# Side-chain replacements in an antibody Fv against a RelE/ParE family toxin

The target was a type II toxin-antitoxin system RelE/ParE family toxin.

Target sequence: MFNVITHPAALNELIELPDNLRGRMARLIERLEQEGNKMKMPHSRVIGGGLFELRVGDKNIARTLYAYATGNEIYLLHAFVKKTQKTPTKAIEIARMRLKEMK

Starting Fv, numbered sequentially along each chain: VH: QITLKESGPTLVKPTQTLTLTCTFSGFSLATSNGSTSWIRQPPGKALEWLASIFLLDIKFYNPSLKSRLTVTKDTSKNQVVLTMTNMDPVDTATYYCARTVPISGDYWGQGTLVTVSS VL: DIQMTQSPSSLSTSVGDRVTITCRASQDISKDLAWYQQKPGKAPKLLIYDADKLQSGVASRFSGSGSGTDFTFTISSLQPEDVATYFCQQQLDSAQTFGQGTKLEIK

Nothing was measured experimentally; all structures and effects on binding are computed predictions.

## Round 1: VH I103P

VH I103, in CDR-H3, lay against target helix residues R31 and E35. Its replacement by proline was disfavored by the calculation. The variant could not be placed reliably, so lost packing or a distorted loop remained only possible explanations.

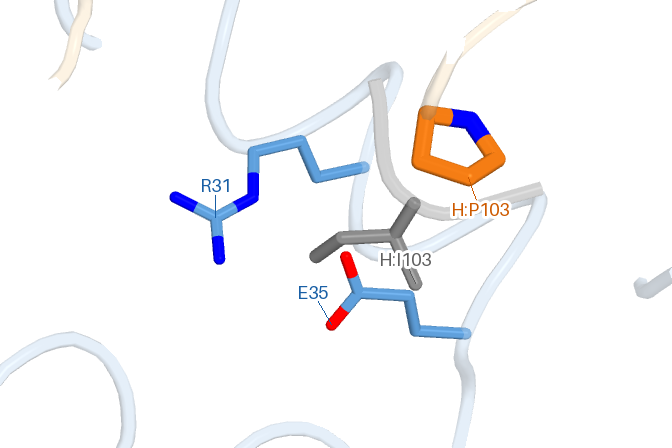
VH I103P near R31 and E35, with the old side chain gray, the new orange and target residues blue. These views use one predicted model apiece and draw its polar contacts as dashes; only those that persist from model to model count as bonds in the text.

## Round 2: VH I58L

VH I58, in CDR-H2, only grazed target R22. Leucine was predicted to boost binding and was carried forward. It reached target I15, suggesting that moving the side-chain branch outward suited this hydrophobic spot, although hydrogen bonds to target E33 and Q34 were lost elsewhere.

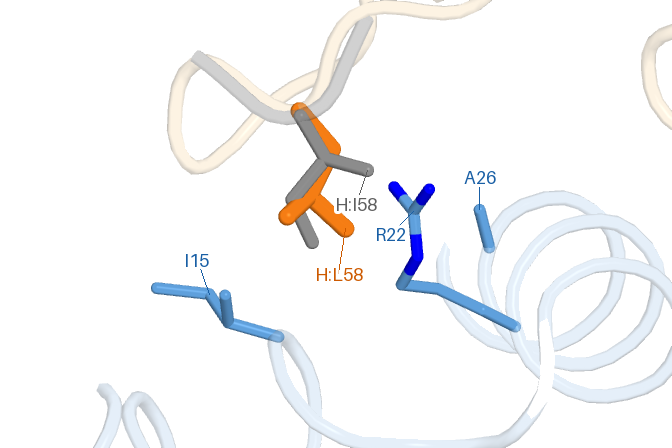
VH I58L with target I15, R22 and A26.

## Round 3: VH S35N+F54E+V101I

VH S35 hydrogen-bonded to target E30, VH F54 covered A26, R27 and E30, and VH V101 brushed E30 and Q34. The variant was a far poorer predicted binder than the best design so far. No dependable complex emerged. Glutamate near target E30 may have been repelled, but no replacement could be singled out.

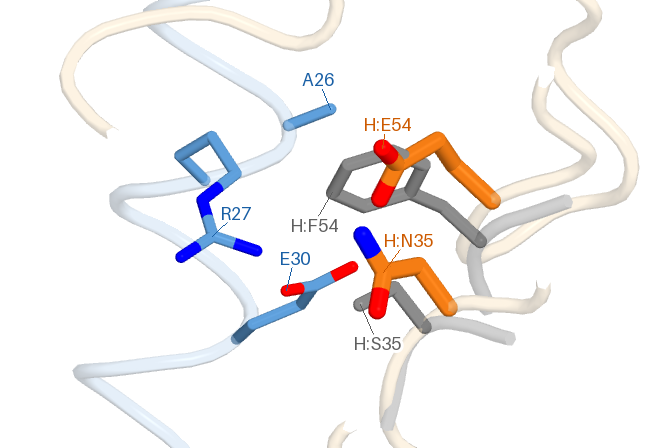
VH S35N and F54E with target A26, R27 and E30.

## Round 4: VH L55I

VH L55 rested on target I29. Isoleucine left predicted binding essentially unchanged and was not kept. It additionally touched target E30 and E33, but the broader contact brought no evident benefit.

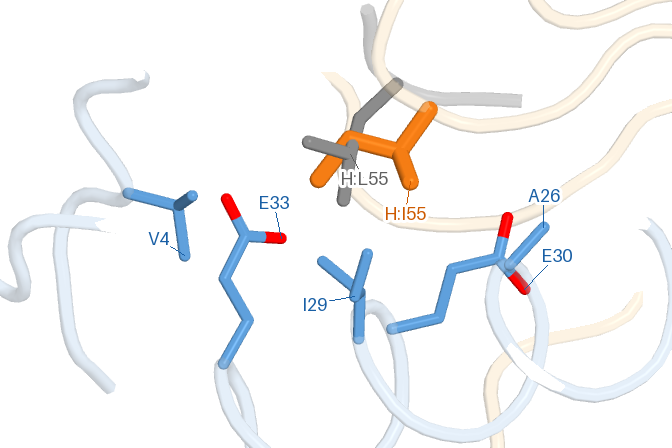
VH L55I with target V4, A26, I29, E30 and E33.

## Round 5: VL S30Y

VL S30, in CDR-L1, had no persistent target contact. The calculation was indifferent to tyrosine, so serine stayed. The ring also found no partner, which probably explained the result, though VL Q27 gained a hydrogen bond to target R24 and VL D50 approached the like-charged target E35.

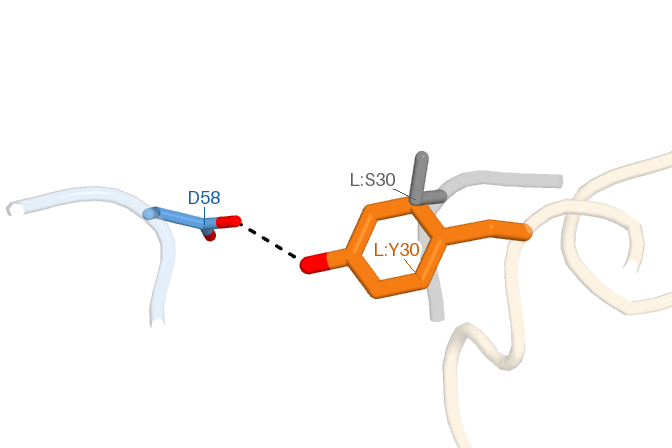
VL S30Y with target D58.

## Round 6: VL A95R

VL A95, in CDR-L3, made no lasting contact with the toxin. Arginine was favored by the calculation and retained. Its longer side chain lay against target N20, plausibly extending the interface across a gap that alanine could not span.

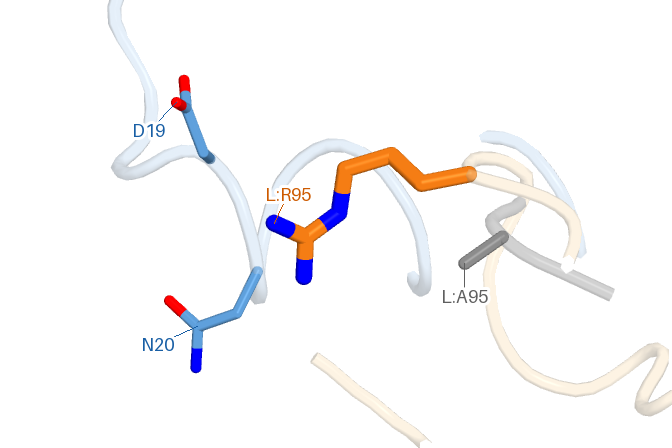
VL A95R with target D19 and N20.

## Round 7: VH F54A+L55I + VL L92Y

In the best design so far, VH F54 contacted target A26, I29 and E30, VH L55 skimmed T6, L11 and L14, and VL L92 leaned on R24. The combination was a better predicted binder, and all three replacements were adopted.

VH A54 made little contact, while VH I55 settled against target A26, I29, E30 and E33, its backbone hydrogen-bonding to E30. Target R24 met the side chain and backbone of VL Y92 and gained a salt bridge with VL D32. Removing the phenyl ring may have let the neighboring isoleucine sit better on the helix, although VH F54A was never tested alone.

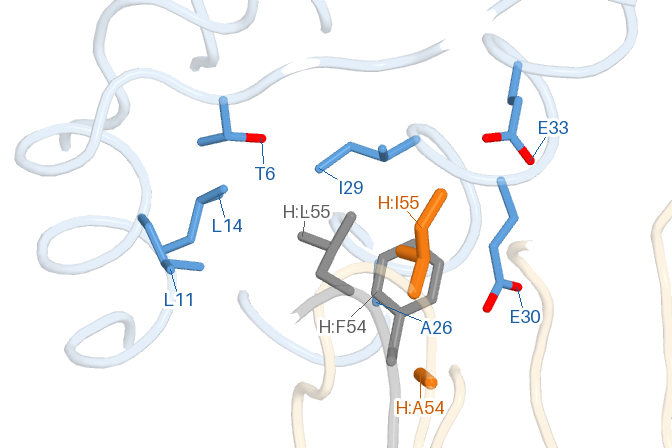
VH F54A and L55I with target residues including A26, I29, E30 and E33.

## Round 8: VH P102W

VH P102 sat against target E30 and R31. Tryptophan was predicted to diminish binding and was dropped. It contacted target R27, R31 and Q34, while VH S104 lost its hydrogen bond to Q34. The bulky indole may have fitted poorly between loop and helix.

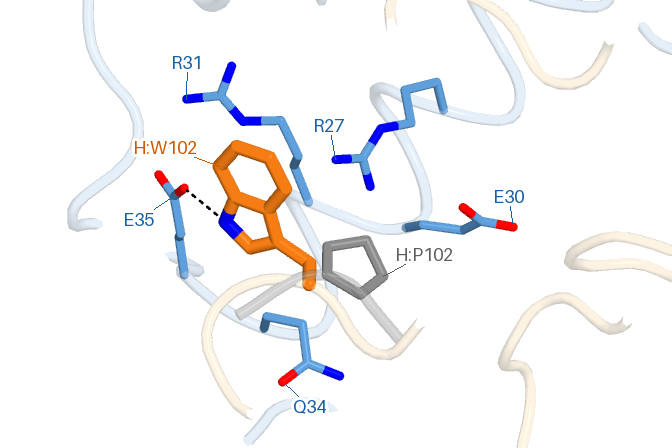
VH P102W with target R27, E30, R31, Q34 and E35.

## Round 9: VH L56Y+P102R + VL R95E

VH L56 touched target L11, VH P102 touched E30 and R31, and VL R95 touched N20. The calculation strongly disfavored this set. VH Y56 hydrogen-bonded to target T6 and packed more widely, but VH R102 scarcely reached Q34 and VL E95 lost N20. Neighboring CDR-H2 contacts with target I15 and R22 also lapsed, so the penalty may have had several sources.

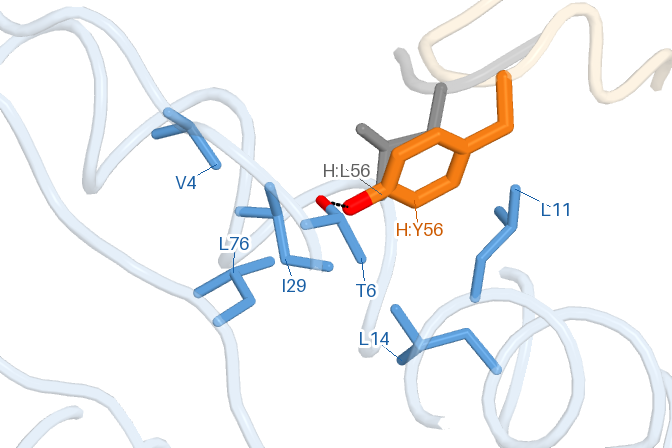
VH L56Y with target residues including T6, L11 and L14.

## Round 10: VH L58F+P102E+I103N

VH L58 met target I15, VH P102 met E30 and R31, and VH I103 met E35. A poorer predicted binder resulted. VH F58 spread over target L11, L14, I15 and R22, and VH E102 formed salt bridges with R27 and R31. However, that glutamate also neared the acidic target E35, and VH N103 disengaged. These costs, with hydrogen bonds lost elsewhere, perhaps outweighed the gains.

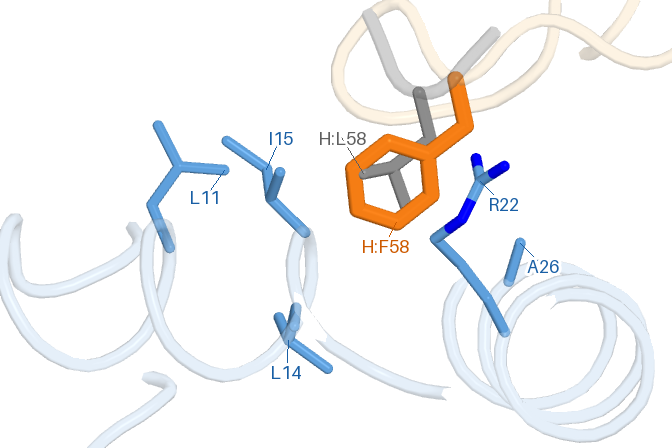
VH L58F with target L11, L14, I15, R22 and A26.

## Round 11: VH P102R

Here arginine alone replaced VH P102, which adjoined target E30 and R31. Predicted binding hardly moved, and proline remained. The arginine only brushed target Q34, whose hydrogen bond passed from VH S104 to the VH I103 backbone, possibly offsetting lost packing. This replacement by itself therefore did not account for round 9.

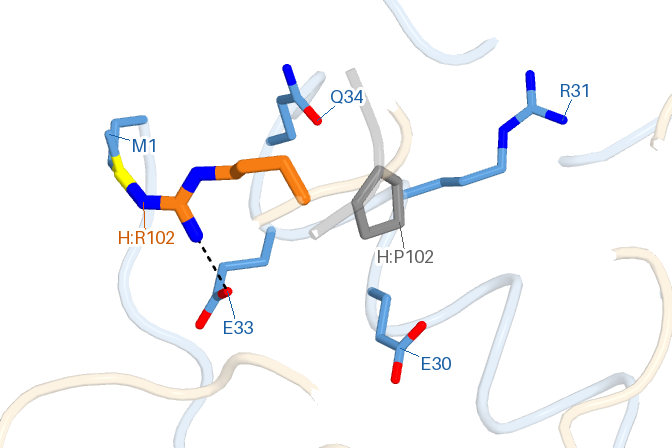
VH P102R with target M1, E30, R31, E33 and Q34.

## Round 12: VH L56Y + VL Q91D+Y92L

VH L56 contacted target L11, VL Q91 grazed R27, and VL Y92 held R24. Together the replacements were predicted to diminish binding. VH Y56 again hydrogen-bonded to target T6 and VL D91 paired with R27, but target R24 lost its bonds to VL D32 and the VL 92 backbone. Crowding by tyrosine or the cost of desolvating aspartate may have contributed.

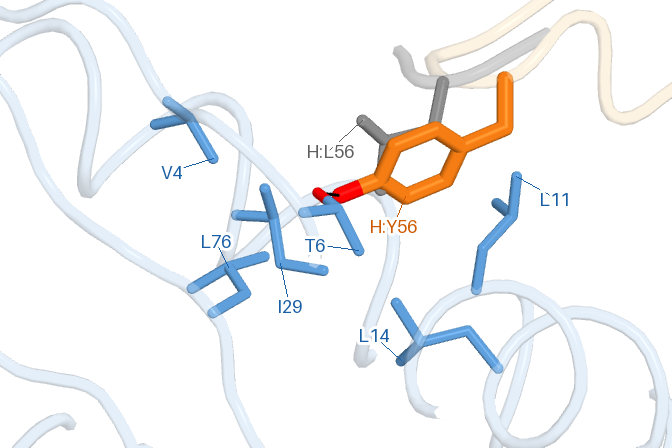
VH L56Y beside target V4, T6, L11, L14, I29 and L76.

## Round 13: VH A54Q+V101N + VL S94Y

VH A54 lightly touched target A26 and E30, VH V101 skimmed Q34, and VL S94 hydrogen-bonded to the G23 backbone. The calculation disfavored the variant. VH Q54 rested on target A26 and VH N101 bonded to Q34, but VL Y94 left G23 for D19 and N20. Glycine leaves a helix backbone exposed, and serine probably fitted there better than a ring.

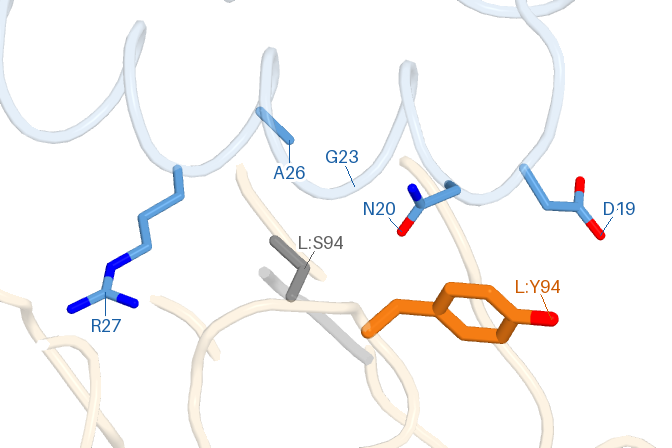
VL S94Y with target D19, N20, G23, A26 and R27.

## Round 14: VH L56W+T100Q + VL S94Q

VH L56 lay on target L11, VH T100 had no stable partner, and VL S94 gripped target G23. These replacements were predicted to diminish binding greatly. VL Q94 kept a backbone bond to target G23, and VH Q100 grazed R27. VH W56 spanned target T6, L11, L14, I29 and L76, while VH I55 lost I29 and E30, suggesting that the indole displaced its neighbor.

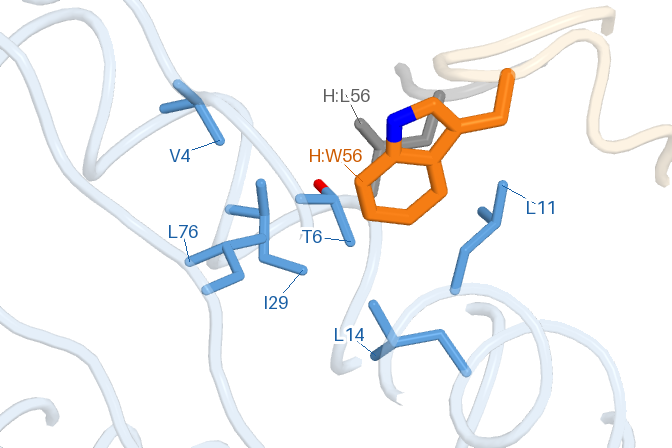
VH L56W with target V4, T6, L11, L14, I29 and L76.

## Round 15: VH F60Y + VL D32S+D93L

VH F60 covered target R22, G23 and A26, VL D32 paired with R24, and VL D93 touched G23. The result was a much poorer predicted binder. The Fv shifted, leaving VH Y60 and VL S32 with only glancing contacts and VL L93 on target R31. An added hydroxyl in a snug site, or the loss of negative charge near target R24, could have prompted the move.

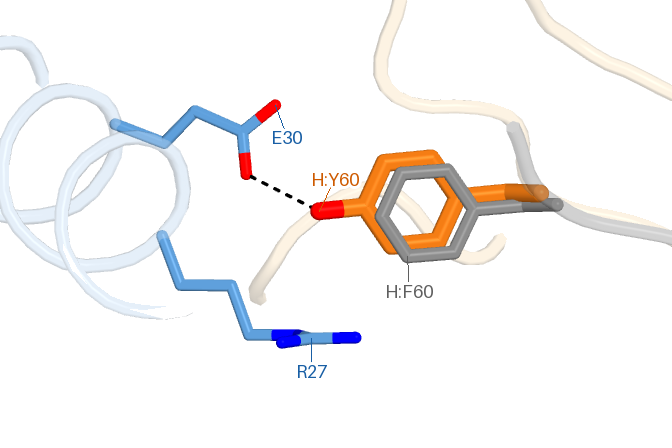
VH F60Y with target R27 and E30, the old binder superimposed on the new pose.

## Round 16: VL Y92L

VL Y92 engaged target R24 through packing and a backbone hydrogen bond. Restoring leucine was neither favored nor disfavored by the calculation, so tyrosine stayed. That bond and the VL D32 salt bridge disappeared, but leucine still lay against target R24, and new contacts from VL Q27 and VL D93 perhaps compensated. The gain in round 7 thus probably owed more to the VH pair.

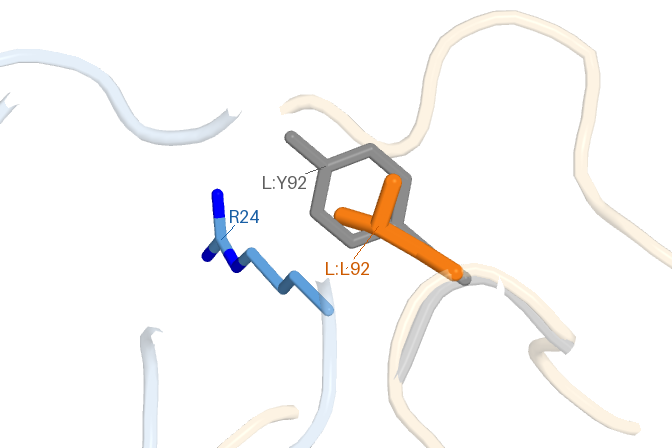
VL Y92L with target R24.

## The resulting design

The best design overall came from round 7 and carried VH F54A+L55I+I58L + VL L92Y+A95R. It was a far better predicted binder than the start, with a confidently modelled interface.

Final sequence: VH: QITLKESGPTLVKPTQTLTLTCTFSGFSLATSNGSTSWIRQPPGKALEWLASIAILDLKFYNPSLKSRLTVTKDTSKNQVVLTMTNMDPVDTATYYCARTVPISGDYWGQGTLVTVSS VL: DIQMTQSPSSLSTSVGDRVTITCRASQDISKDLAWYQQKPGKAPKLLIYDADKLQSGVASRFSGSGSGTDFTFTISSLQPEDVATYFCQQQYDSRQTFGQGTKLEIK

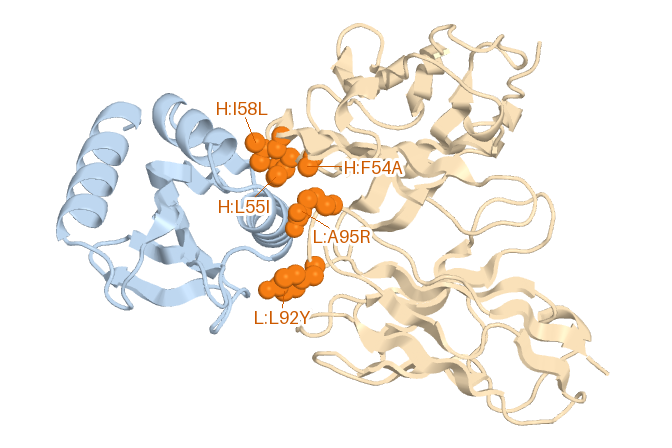
The final complex, with the target pale blue, the binder pale orange and side chains differing from the start as orange spheres.

## What this target wants from a binder

The predictions favored medium-sized aliphatic side chains in CDR-H2: VH I55 on target A26, I29, E30 and E33, beside a small VH A54; VH L56 on target L11; and VH L58 on target I15. The ring of VH F60 covered target R22, G23 and A26. In CDR-H3, VH P102 and VH I103 packed along target E30, R31 and E35, although arginine was tolerated at VH 102.

The preferred light chain offered acidic VL D32 and VL D50 to target R24 and R31, a small polar VL S94 to the G23 backbone, and a long VL R95 to N20. Leucine and tyrosine served about equally at VL 92.

The calculation disfavored proline at VH 103 and tryptophan at VH 102. Aromatics at VH 56 or 58, larger residues at VL 94, and loss of the VL 32 and 93 acids also appeared best avoided, though they were tested only in combinations. Extra contacts, even salt bridges, were often not enough to improve predicted binding when existing ones were lost.